How does a small helical protein hold on to a surface that is greasy in one place, charged in the next, and built largely from loops? Nonpolar side chains there want cover from water, while charges and exposed backbone need partners in return for the water they lose. That is the problem posed by our target, a DUF4325 domain-containing protein from Pasteurellaceae.

The target sequence is: MIEKIRVADFSPVPFGRYPTDGNFSGQRFRRERLKNAFQNSENEKIQVDFNGIVPVGSSFLDESFGGLIRDEGMSFKDVWERLEIISDFPIYEIQIKNILQDAEEELKVNNSELE

We start from this 94-residue minibinder: SMKEKVEEALKKAEAMLGVFEQQIKKAEEMAKENGDEELKKAAEKYRKFYEILKKFKDENPKNLEALKFLLFKAFMLSEPIEKAIDEARARAAQ

In silico complex, binder last:
Amino acid sequence: MIEKIRVADFSPVPFGRYPTDGNFSGQRFRRERLKNAFQNSENEKIQVDFNGIVPVGSSFLDESFGGLIRDEGMSFKDVWERLEIISDFPIYEIQIKNILQDAEEELKVNNSELE
Amino acid sequence: SMKEKVEEALKKAEAMLGVFEQQIKKAEEMAKENGDEELKKAAEKYRKFYEILKKFKDENPKNLEALKFLLFKAFMLSEPIEKAIDEARARAAQ
């Protein structure tokens, strides 16, 4: 199954990390759209479509996607293998990949400090 | 059409300027609440850039290339202000 998520349906002007930054923050997008889509094992692919919005900042992307690893307990491999970014501008796919890699690396460092 | 492209570019530029101003307002509020002088200086700088970009939009409302430049510039300036806010949060948590 392929689940399709249009960012423009969430908001044409998303920004910020937390609800206190704005009504359509990255944390809200993660919790309301991304988490359930990835937790559904029937979804072989999750398409996230960035067309139709003003450009989103790195804080929104980091909290939305990096939070899948940091806060929702997912791995880089499981997320990246199922994620498909739809955008006329390829910059988002590059940013999101880097965000996911950085979030997984951060967890490895934090876990090693517990030893 | 060119008219449709200009209208779309203006709408997007106005929306991005709106996002940029909301980020500046957040920084101004946080600087006041925390007594954070570094964030205050950053917010003052970006507020001046916002006024320059707003004037540029008002002077070029039908110039497609100017509106595309404005959209790009407003987006690029929104990144460092988000970083300044994050850094202020880290300072407040110390």
């Amino acid at each position: 199954m392929i689940e399709k998520i249009r960012v423009a349906d969430f908001s044409p002007v998303p920004f910020g990390r937390y609800p206190t930054d704005g009504n359509f923050s990255g944390q809200r997008f993660r919790r309301e759209r991304l988490k359930n889509a990835f937790q559904n094992s029937e979804n072989e692919k999750i398409q996230v479509d960035f067309n139709g919005i003003v450009p989103v900042g790195s804080s929104f992307l980091d909290e939305s996607f990096g939070g899948l690893i940091r806060d929702e307990g997912m791995s880089f491999k499981d997320v990246w293998e199922r994620l498909e970014i739809i955008s006329d501008f390829p910059i988002y796919e590059i940013q999101i990949k880097n965000i996911l890699q950085d979030a997984e690396e951060e967890l490895k460092v934090n876990n090693s400090e517990l030893e | 059409s060119m008219k449709e492209k200009v209208e779309e570019a203006l709408k997007k530029a106005e929306a991005m300027l709106g996002v940029f101003e909301q980020q500046i307002k957040k920084a101004e509020e946080m600087a006041k609440e925390n007594g954070d002088e570094e964030l205050k200086k950053a917010a003052e700088k970006y507020r001046k850039f916002y006024e320059i970009l707003k004037k540029f939009k008002d002077e070029n409302p039908k110039n497609l290339e100017a509106l595309k430049f404005l959209l790009f510039k407003a987006f690029m300036l929104s990144e460092p202000i988000e970083k300044a806010i994050d850094e202020a949060r880290a300072r407040a948590a110390q």

Every structure and every effect on binding here comes from computation, not experiment. Each round makes substitutions in the best binder so far, which we call the template. The starting design has no reliably predicted position on the target.

We begin with methionine 16 to alanine, and one would expect this variant to bind more weakly than the template. Alanine removes most of a flexible, nonpolar side chain from the binder's first helix. Neither version docks convincingly, so we cannot point to a lost contact.

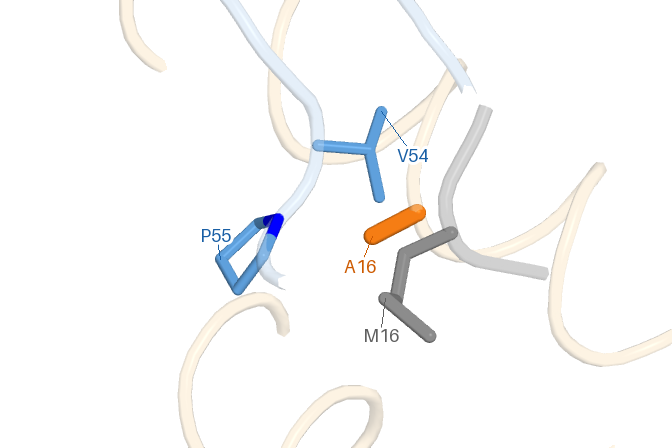
Methionine 16 to alanine near target Val54 and Pro55, with the old side chain in gray, the new one in orange and target residues in blue. Each close-up shows one of several predicted models, with close polar atoms joined by dashes; the text goes by what most predictions agree on, which may be fewer bonds.

In our computational screen, isoleucine 24 to leucine with arginine 89 to lysine is predicted to weaken binding. Both are conservative, shifting a branch point in the first helix and keeping a positive charge in the third. The placement stays uncertain, so contacts offer no explanation.

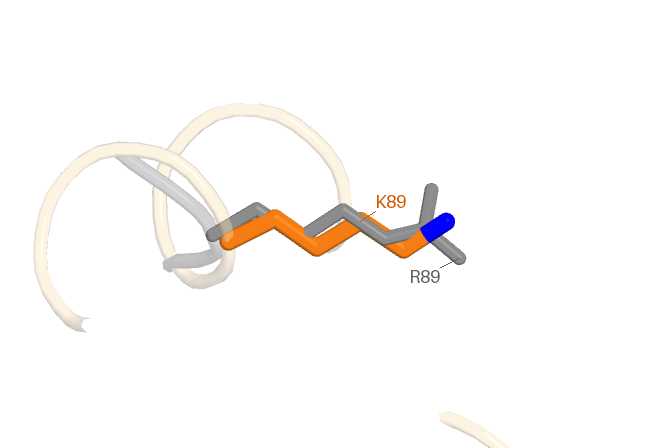
Arginine 89 to lysine, with the old binder laid onto the new pose and no target residue close enough to draw.

If we change glutamate 79 to phenylalanine, binding is probably compromised. An aromatic ring replaces a carboxylate on the third helix, offering nonpolar surface but giving up hydrogen bonding. The model still finds no dependable docking.

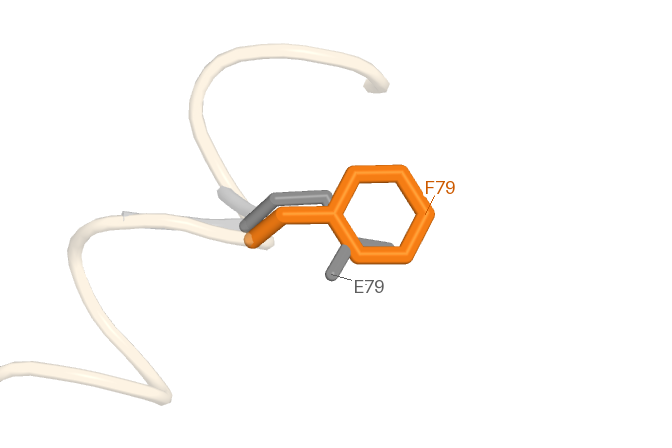
Glutamate 79 to phenylalanine, with the old binder laid onto the new pose and no target residue within range.

Our calculations indicate that arginine 89 to lysine, on its own, disfavors complex formation. Since the charge is unchanged, arginine's broad guanidinium group may matter, though without a settled complex that is a guess.

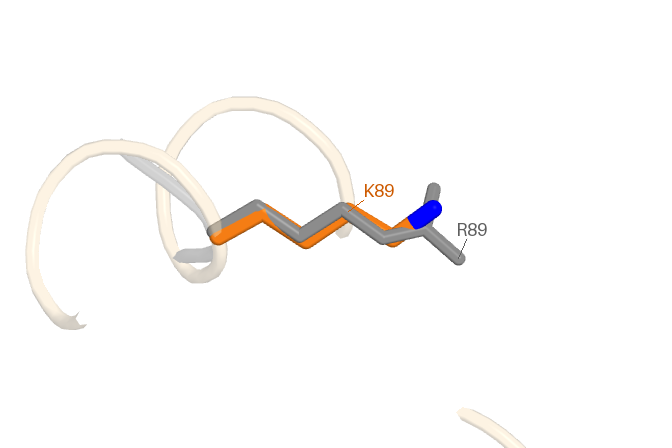
Arginine 89 to lysine, with the old binder laid onto the new pose and no target residue nearby.

For lysine 26 to histidine with arginine 89 to valine, the predicted verdict on binding is unfavorable. Two long, positive side chains become shorter and largely neutral, and valine is a poor helix former. Again we have no trustworthy interface to inspect.

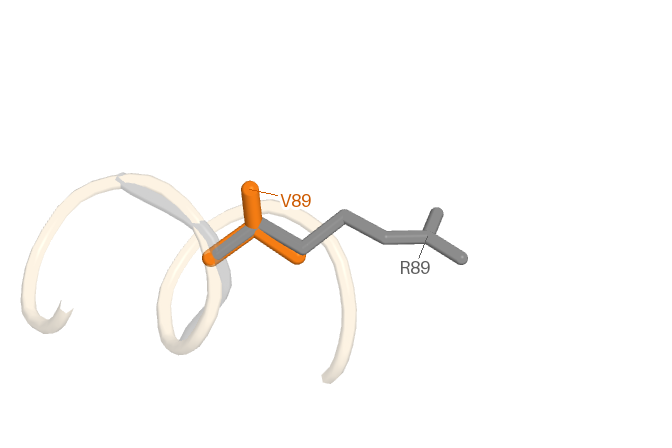
Arginine 89 to valine, with the old binder laid onto the new pose and no target residue close enough to draw.

With lysine 12 to arginine and arginine 89 to valine, the modelled grip on the target loosens. Position 12 keeps its charge while position 89 loses it. The docking remains unresolved, and we cannot separate the two effects.

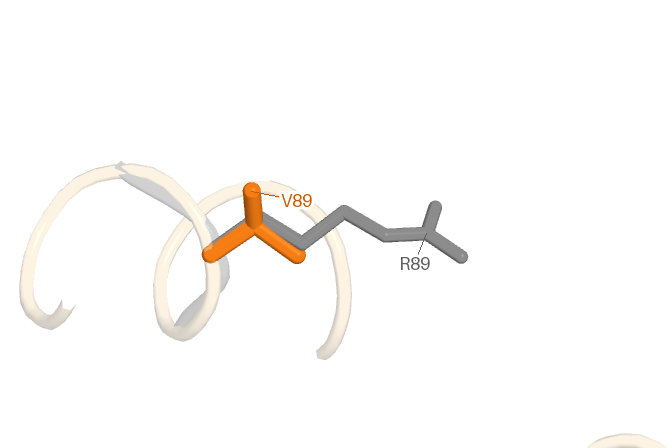
Arginine 89 to valine, with the old binder laid onto the new pose and no target residue in view.

Next come phenylalanine 20 to leucine and proline 80 to arginine, and one would expect this variant to bind far more tightly. It becomes the template, and we now have a credible complex. Yet neither new residue touches the target consistently. Proline lacks the backbone hydrogen that a helix needs, so replacing it may regularize the third helix, while leucine may let the first helix settle differently. Either or both could be responsible.

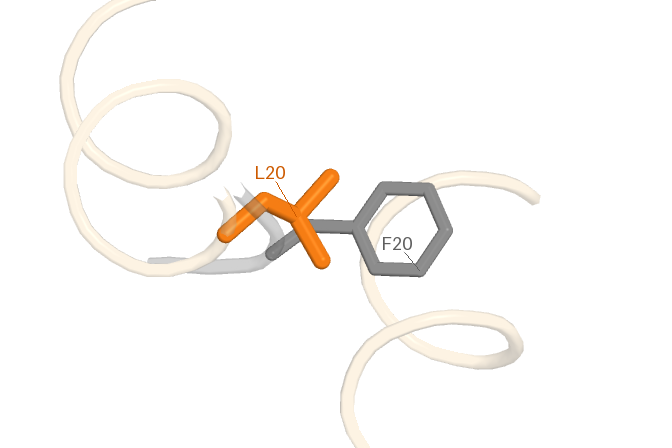
Phenylalanine 20 to leucine, with no target residue close enough to draw.

Our screen predicts that glutamine 23 to serine with glutamate 82 to lysine greatly weakens binding. In the template, binder Gln23 rests on target Phe15, and binder Glu82 lies against target Ser59, close to the like charge of target Asp21. Lysine might seem a natural cure for that repulsion, but the variant has no reliable placement. Serine may be too short to cover the ring, or lysine may disturb the neighboring charges.

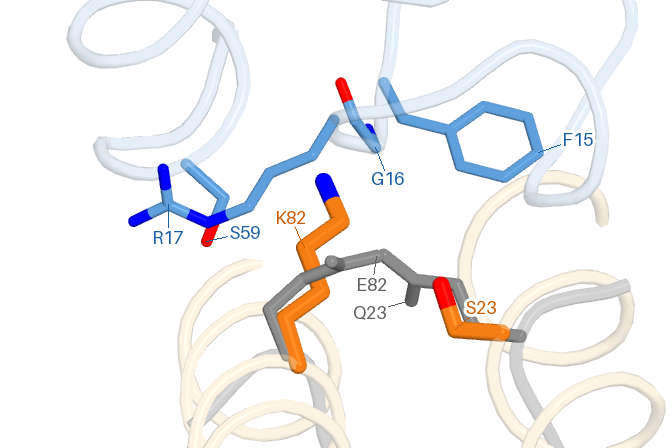
Glutamate 82 to lysine and glutamine 23 to serine, laid onto the earlier pose beside target Phe15, Gly16, Arg17 and Ser59.

If we make valine 19 to alanine and arginine 89 to glutamine, binding is probably badly compromised. Binder Val19 nestles against target Val13 and Phe15, while binder Arg89 lies on target Tyr18 and forms a salt bridge with Asp21. Shrinking one and neutralizing the other plausibly costs both nonpolar and electrostatic support, and the docking becomes uncertain.

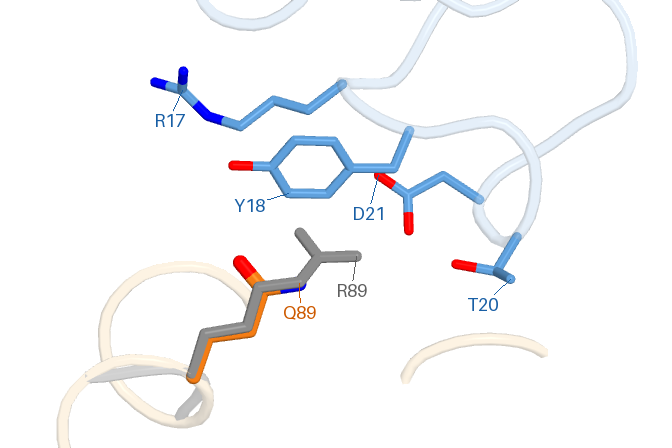
Arginine 89 to glutamine, laid onto the earlier pose beside target Arg17, Tyr18, Thr20 and Asp21.

The calculations indicate that lysine 12 to isoleucine with alanine 13 to valine favors complex formation, and we carry both forward. Binder Lys12 only grazes target Val54; isoleucine brushes Val54 and Pro55. Binder position 13 makes no lasting contact in either form. A nonpolar side chain may suit this greasy edge better than a charge, but such light contact cannot tell us which substitution helps.

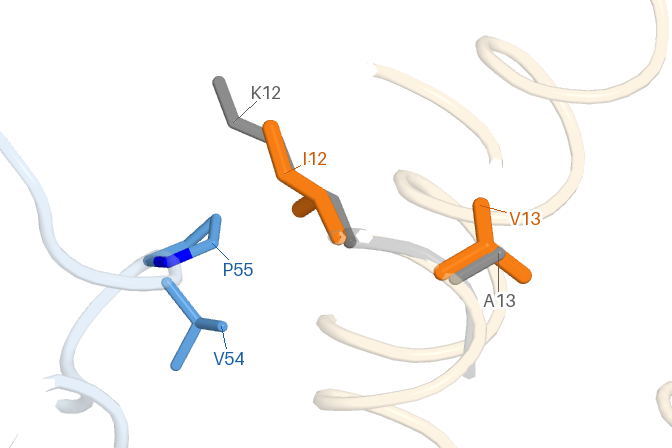
Lysine 12 to isoleucine and alanine 13 to valine, with target Val54 and Pro55.

Looking at glycine 18 to serine with glutamine 23 to methionine, the computed verdict is strongly unfavorable. Binder position 18 stays off the target, and methionine lies on target Phe15 as glutamine does. Elsewhere, binder Phe75 loses target Val56, while binder Glu82 moves away from target Asp21 and hydrogen bonds to the backbone of Gly16. This suggests a shifted fit, but hardly explains so large a drop.

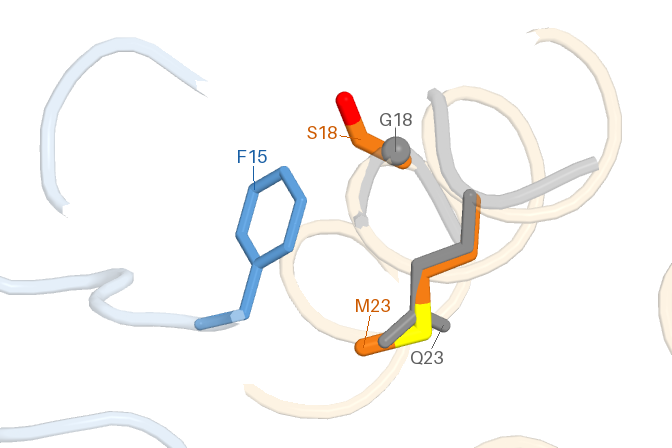
Glutamine 23 to methionine and glycine 18 to serine, with target Phe15.

With glutamate 79 to glutamine and arginine 89 to asparagine, the predicted grip loosens sharply. In the template, binder Glu79 sits against target Gly57 and hydrogen bonds to both the backbone and side chain of Ser58. A carboxylate suits such a spot at the start of a helix, where backbone NH groups lack partners. Glutamine should be a weaker acceptor, and asparagine cannot reproduce the salt bridge from Arg89 to target Asp21. No convincing complex remains.

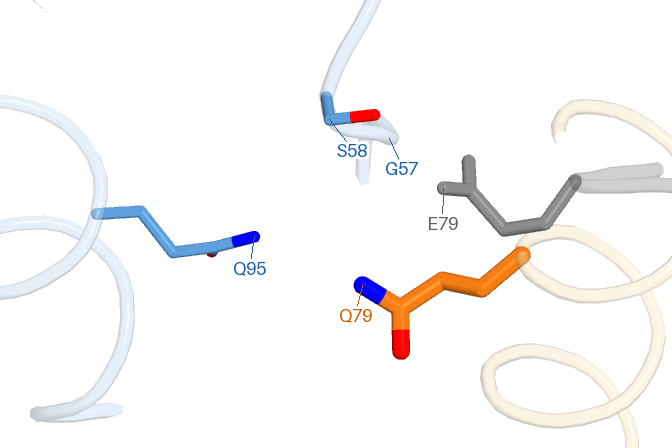
Glutamate 79 to glutamine, with target Gly57, Ser58 and Gln95.

One would expect glutamine 23 to arginine with glutamate 79 to valine to give much weaker binding. Valine cannot accept the hydrogen bonds from target Ser58, and arginine brings bulk and charge to the contact with target Phe15. Either could explain why the model no longer places the binder with confidence.

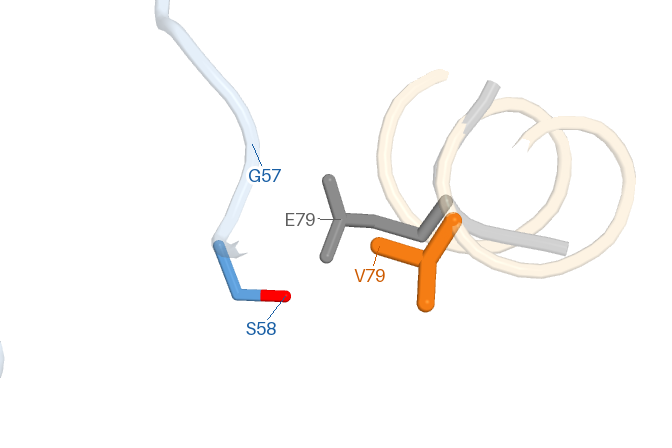
Glutamate 79 to valine, with target Gly57 and Ser58.

In our screen, phenylalanine 56 to lysine is predicted to strengthen binding, and it joins the template. This single substitution lies on the binder's second helix, and neither side chain has a steady contact with the target. The benefit is presumably indirect, perhaps through how the helices pack or through the added positive charge.

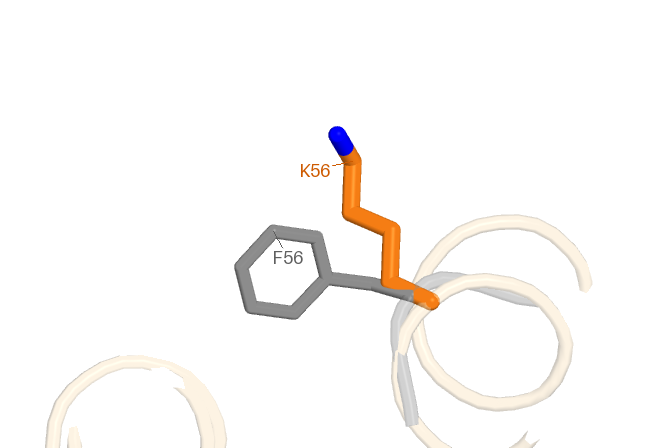
Phenylalanine 56 to lysine, with no target residue close enough to draw.

If we make phenylalanine 49 to lysine and leucine 71 to glutamate, binding is probably about the same, so we keep the template. Binder position 49 stays clear of the target. Binder Leu71 packs against target Pro55, which glutamate only skims. Meanwhile binder Met16 picks up Pro55, and binder Phe75 loses target Val56. This patch seems to tolerate some trading of contacts, though the two substitutions could also offset each other.

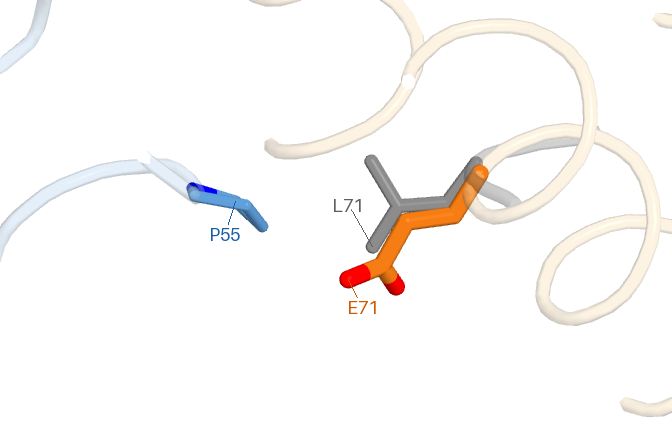
Leucine 71 to glutamate, with target Pro55.

Our calculations indicate that glutamate 79 to valine with aspartate 86 to methionine strongly disfavors the complex. Binder Asp86 lies against target Arg17 and forms a salt bridge with it. Nonpolar replacements can supply neither that pairing nor the hydrogen bonds to target Ser58, which probably explains the loss of a defined docking.

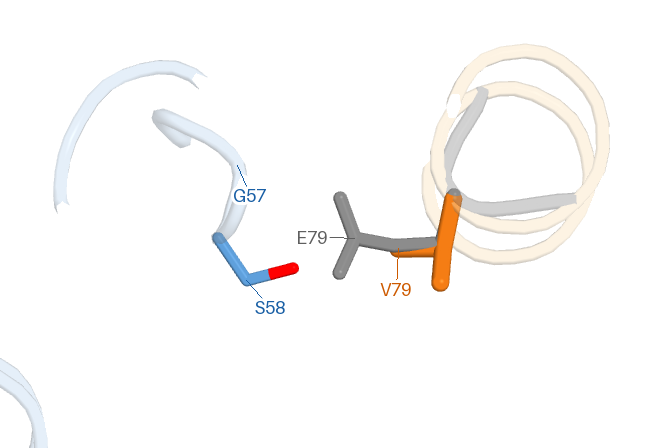
Glutamate 79 to valine, laid onto the earlier pose beside target Gly57 and Ser58.

For leucine 71 to methionine with aspartate 86 to glutamate, the predicted verdict is strongly unfavorable. Glutamate keeps the salt bridge to target Arg17 but not aspartate's close packing, and methionine leaves target Pro55, which binder Met16 takes up. Binder Lys26 also loses its salt bridge to target Asp21, while binder Phe75 and Glu82 part from target Val56 and Ser59. The changes around Pro55 and Val56 resemble ones we saw tolerated, so the longer acid may be displacing the polar contacts, although this round does not isolate it.

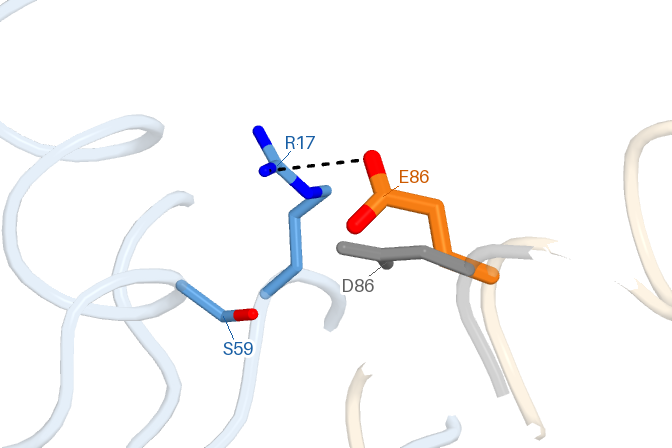
Aspartate 86 to glutamate, with target Arg17 and Ser59.

With glutamine 23 to arginine and alanine 74 to isoleucine, the modelled grip loosens greatly. Arginine retains target Phe15 and reaches Asp21, adding a salt bridge and a backbone hydrogen bond, and binder Asp86 gains a hydrogen bond to target Ser59. But packing is lost between binder Val19 and target Val13, binder Lys26 and target Asp21, and binder Leu71 and target Pro55. Arginine may crowd Lys26, or Ile74, itself off the target, may nudge the helices. New polar contacts need not pay for a poorer fit.

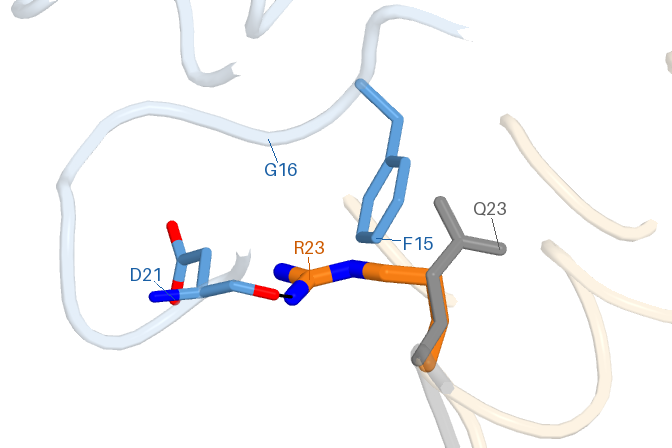
Glutamine 23 to arginine, with target Phe15, Gly16 and Asp21.

One would expect isoleucine 12 to valine with glutamate 79 to alanine to give far weaker binding. Valine gives up a faint touch on target Val54, and alanine loses the contacts with target Gly57 and Ser58 altogether. Binder Val19 also slips off target Val13, and binder Glu82 moves away from target Asp21. The missing carboxylate is the likelier cause, since every replacement of Glu79 appears in a variant that fares worse.

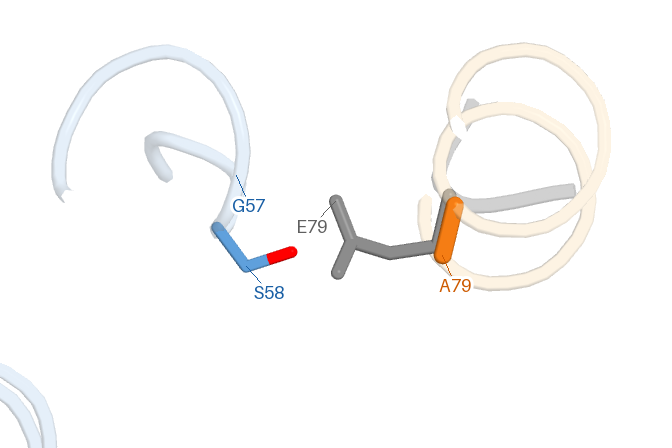
Glutamate 79 to alanine, with target Gly57 and Ser58.

The best design, then, carries phenylalanine 20 to leucine, proline 80 to arginine, lysine 12 to isoleucine, alanine 13 to valine and phenylalanine 56 to lysine. It is predicted to bind far better than the start, with a confidently modelled interface.

Its sequence is: SMKEKVEEALKIVEAMLGVLEQQIKKAEEMAKENGDEELKKAAEKYRKFYEILKKKKDENPKNLEALKFLLFKAFMLSERIEKAIDEARARAAQ

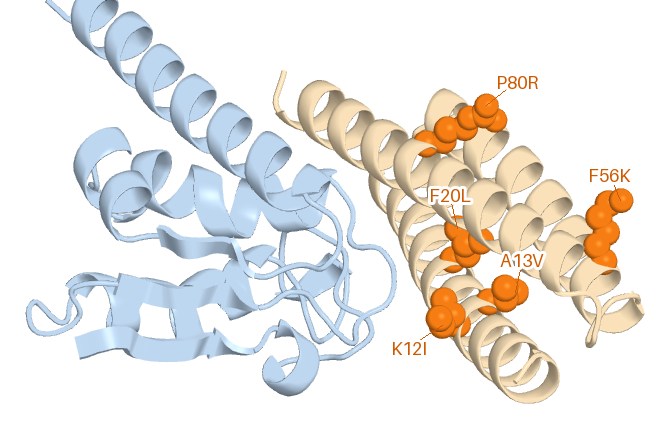
The final complex, with the target in pale blue, the binder in pale orange and side chains that differ from the start as orange spheres.

So what does this target want? The predictions favor nonpolar cover for its greasy loops: binder Met16 on target Val54, Val19 on Val13 and Phe15, and Leu71 and Phe75 along Pro55 to Gly57, with some latitude at position 71. Binder Gln22 and Gln23 complete the cover of target Phe15.

On the polar side, they favor a glutamate at binder position 79 for target Ser58, a short acid at 86 for Arg17, and long positive side chains at 26 and 89 for Asp21, lying against Thr20 and Tyr18 respectively. Binder Glu82 stays against target Ser59 despite the like charge nearby. Because most substitutions come in pairs, these preferences are inferences.

The predictions argue against stripping those charges, shrinking the side chains over target Phe15, or adding polar contacts at the cost of packing. They also favor attention to the scaffold, including an unbroken third helix, since the retained substitutions touch the target lightly or not at all and seem to work mainly by positioning the residues that do.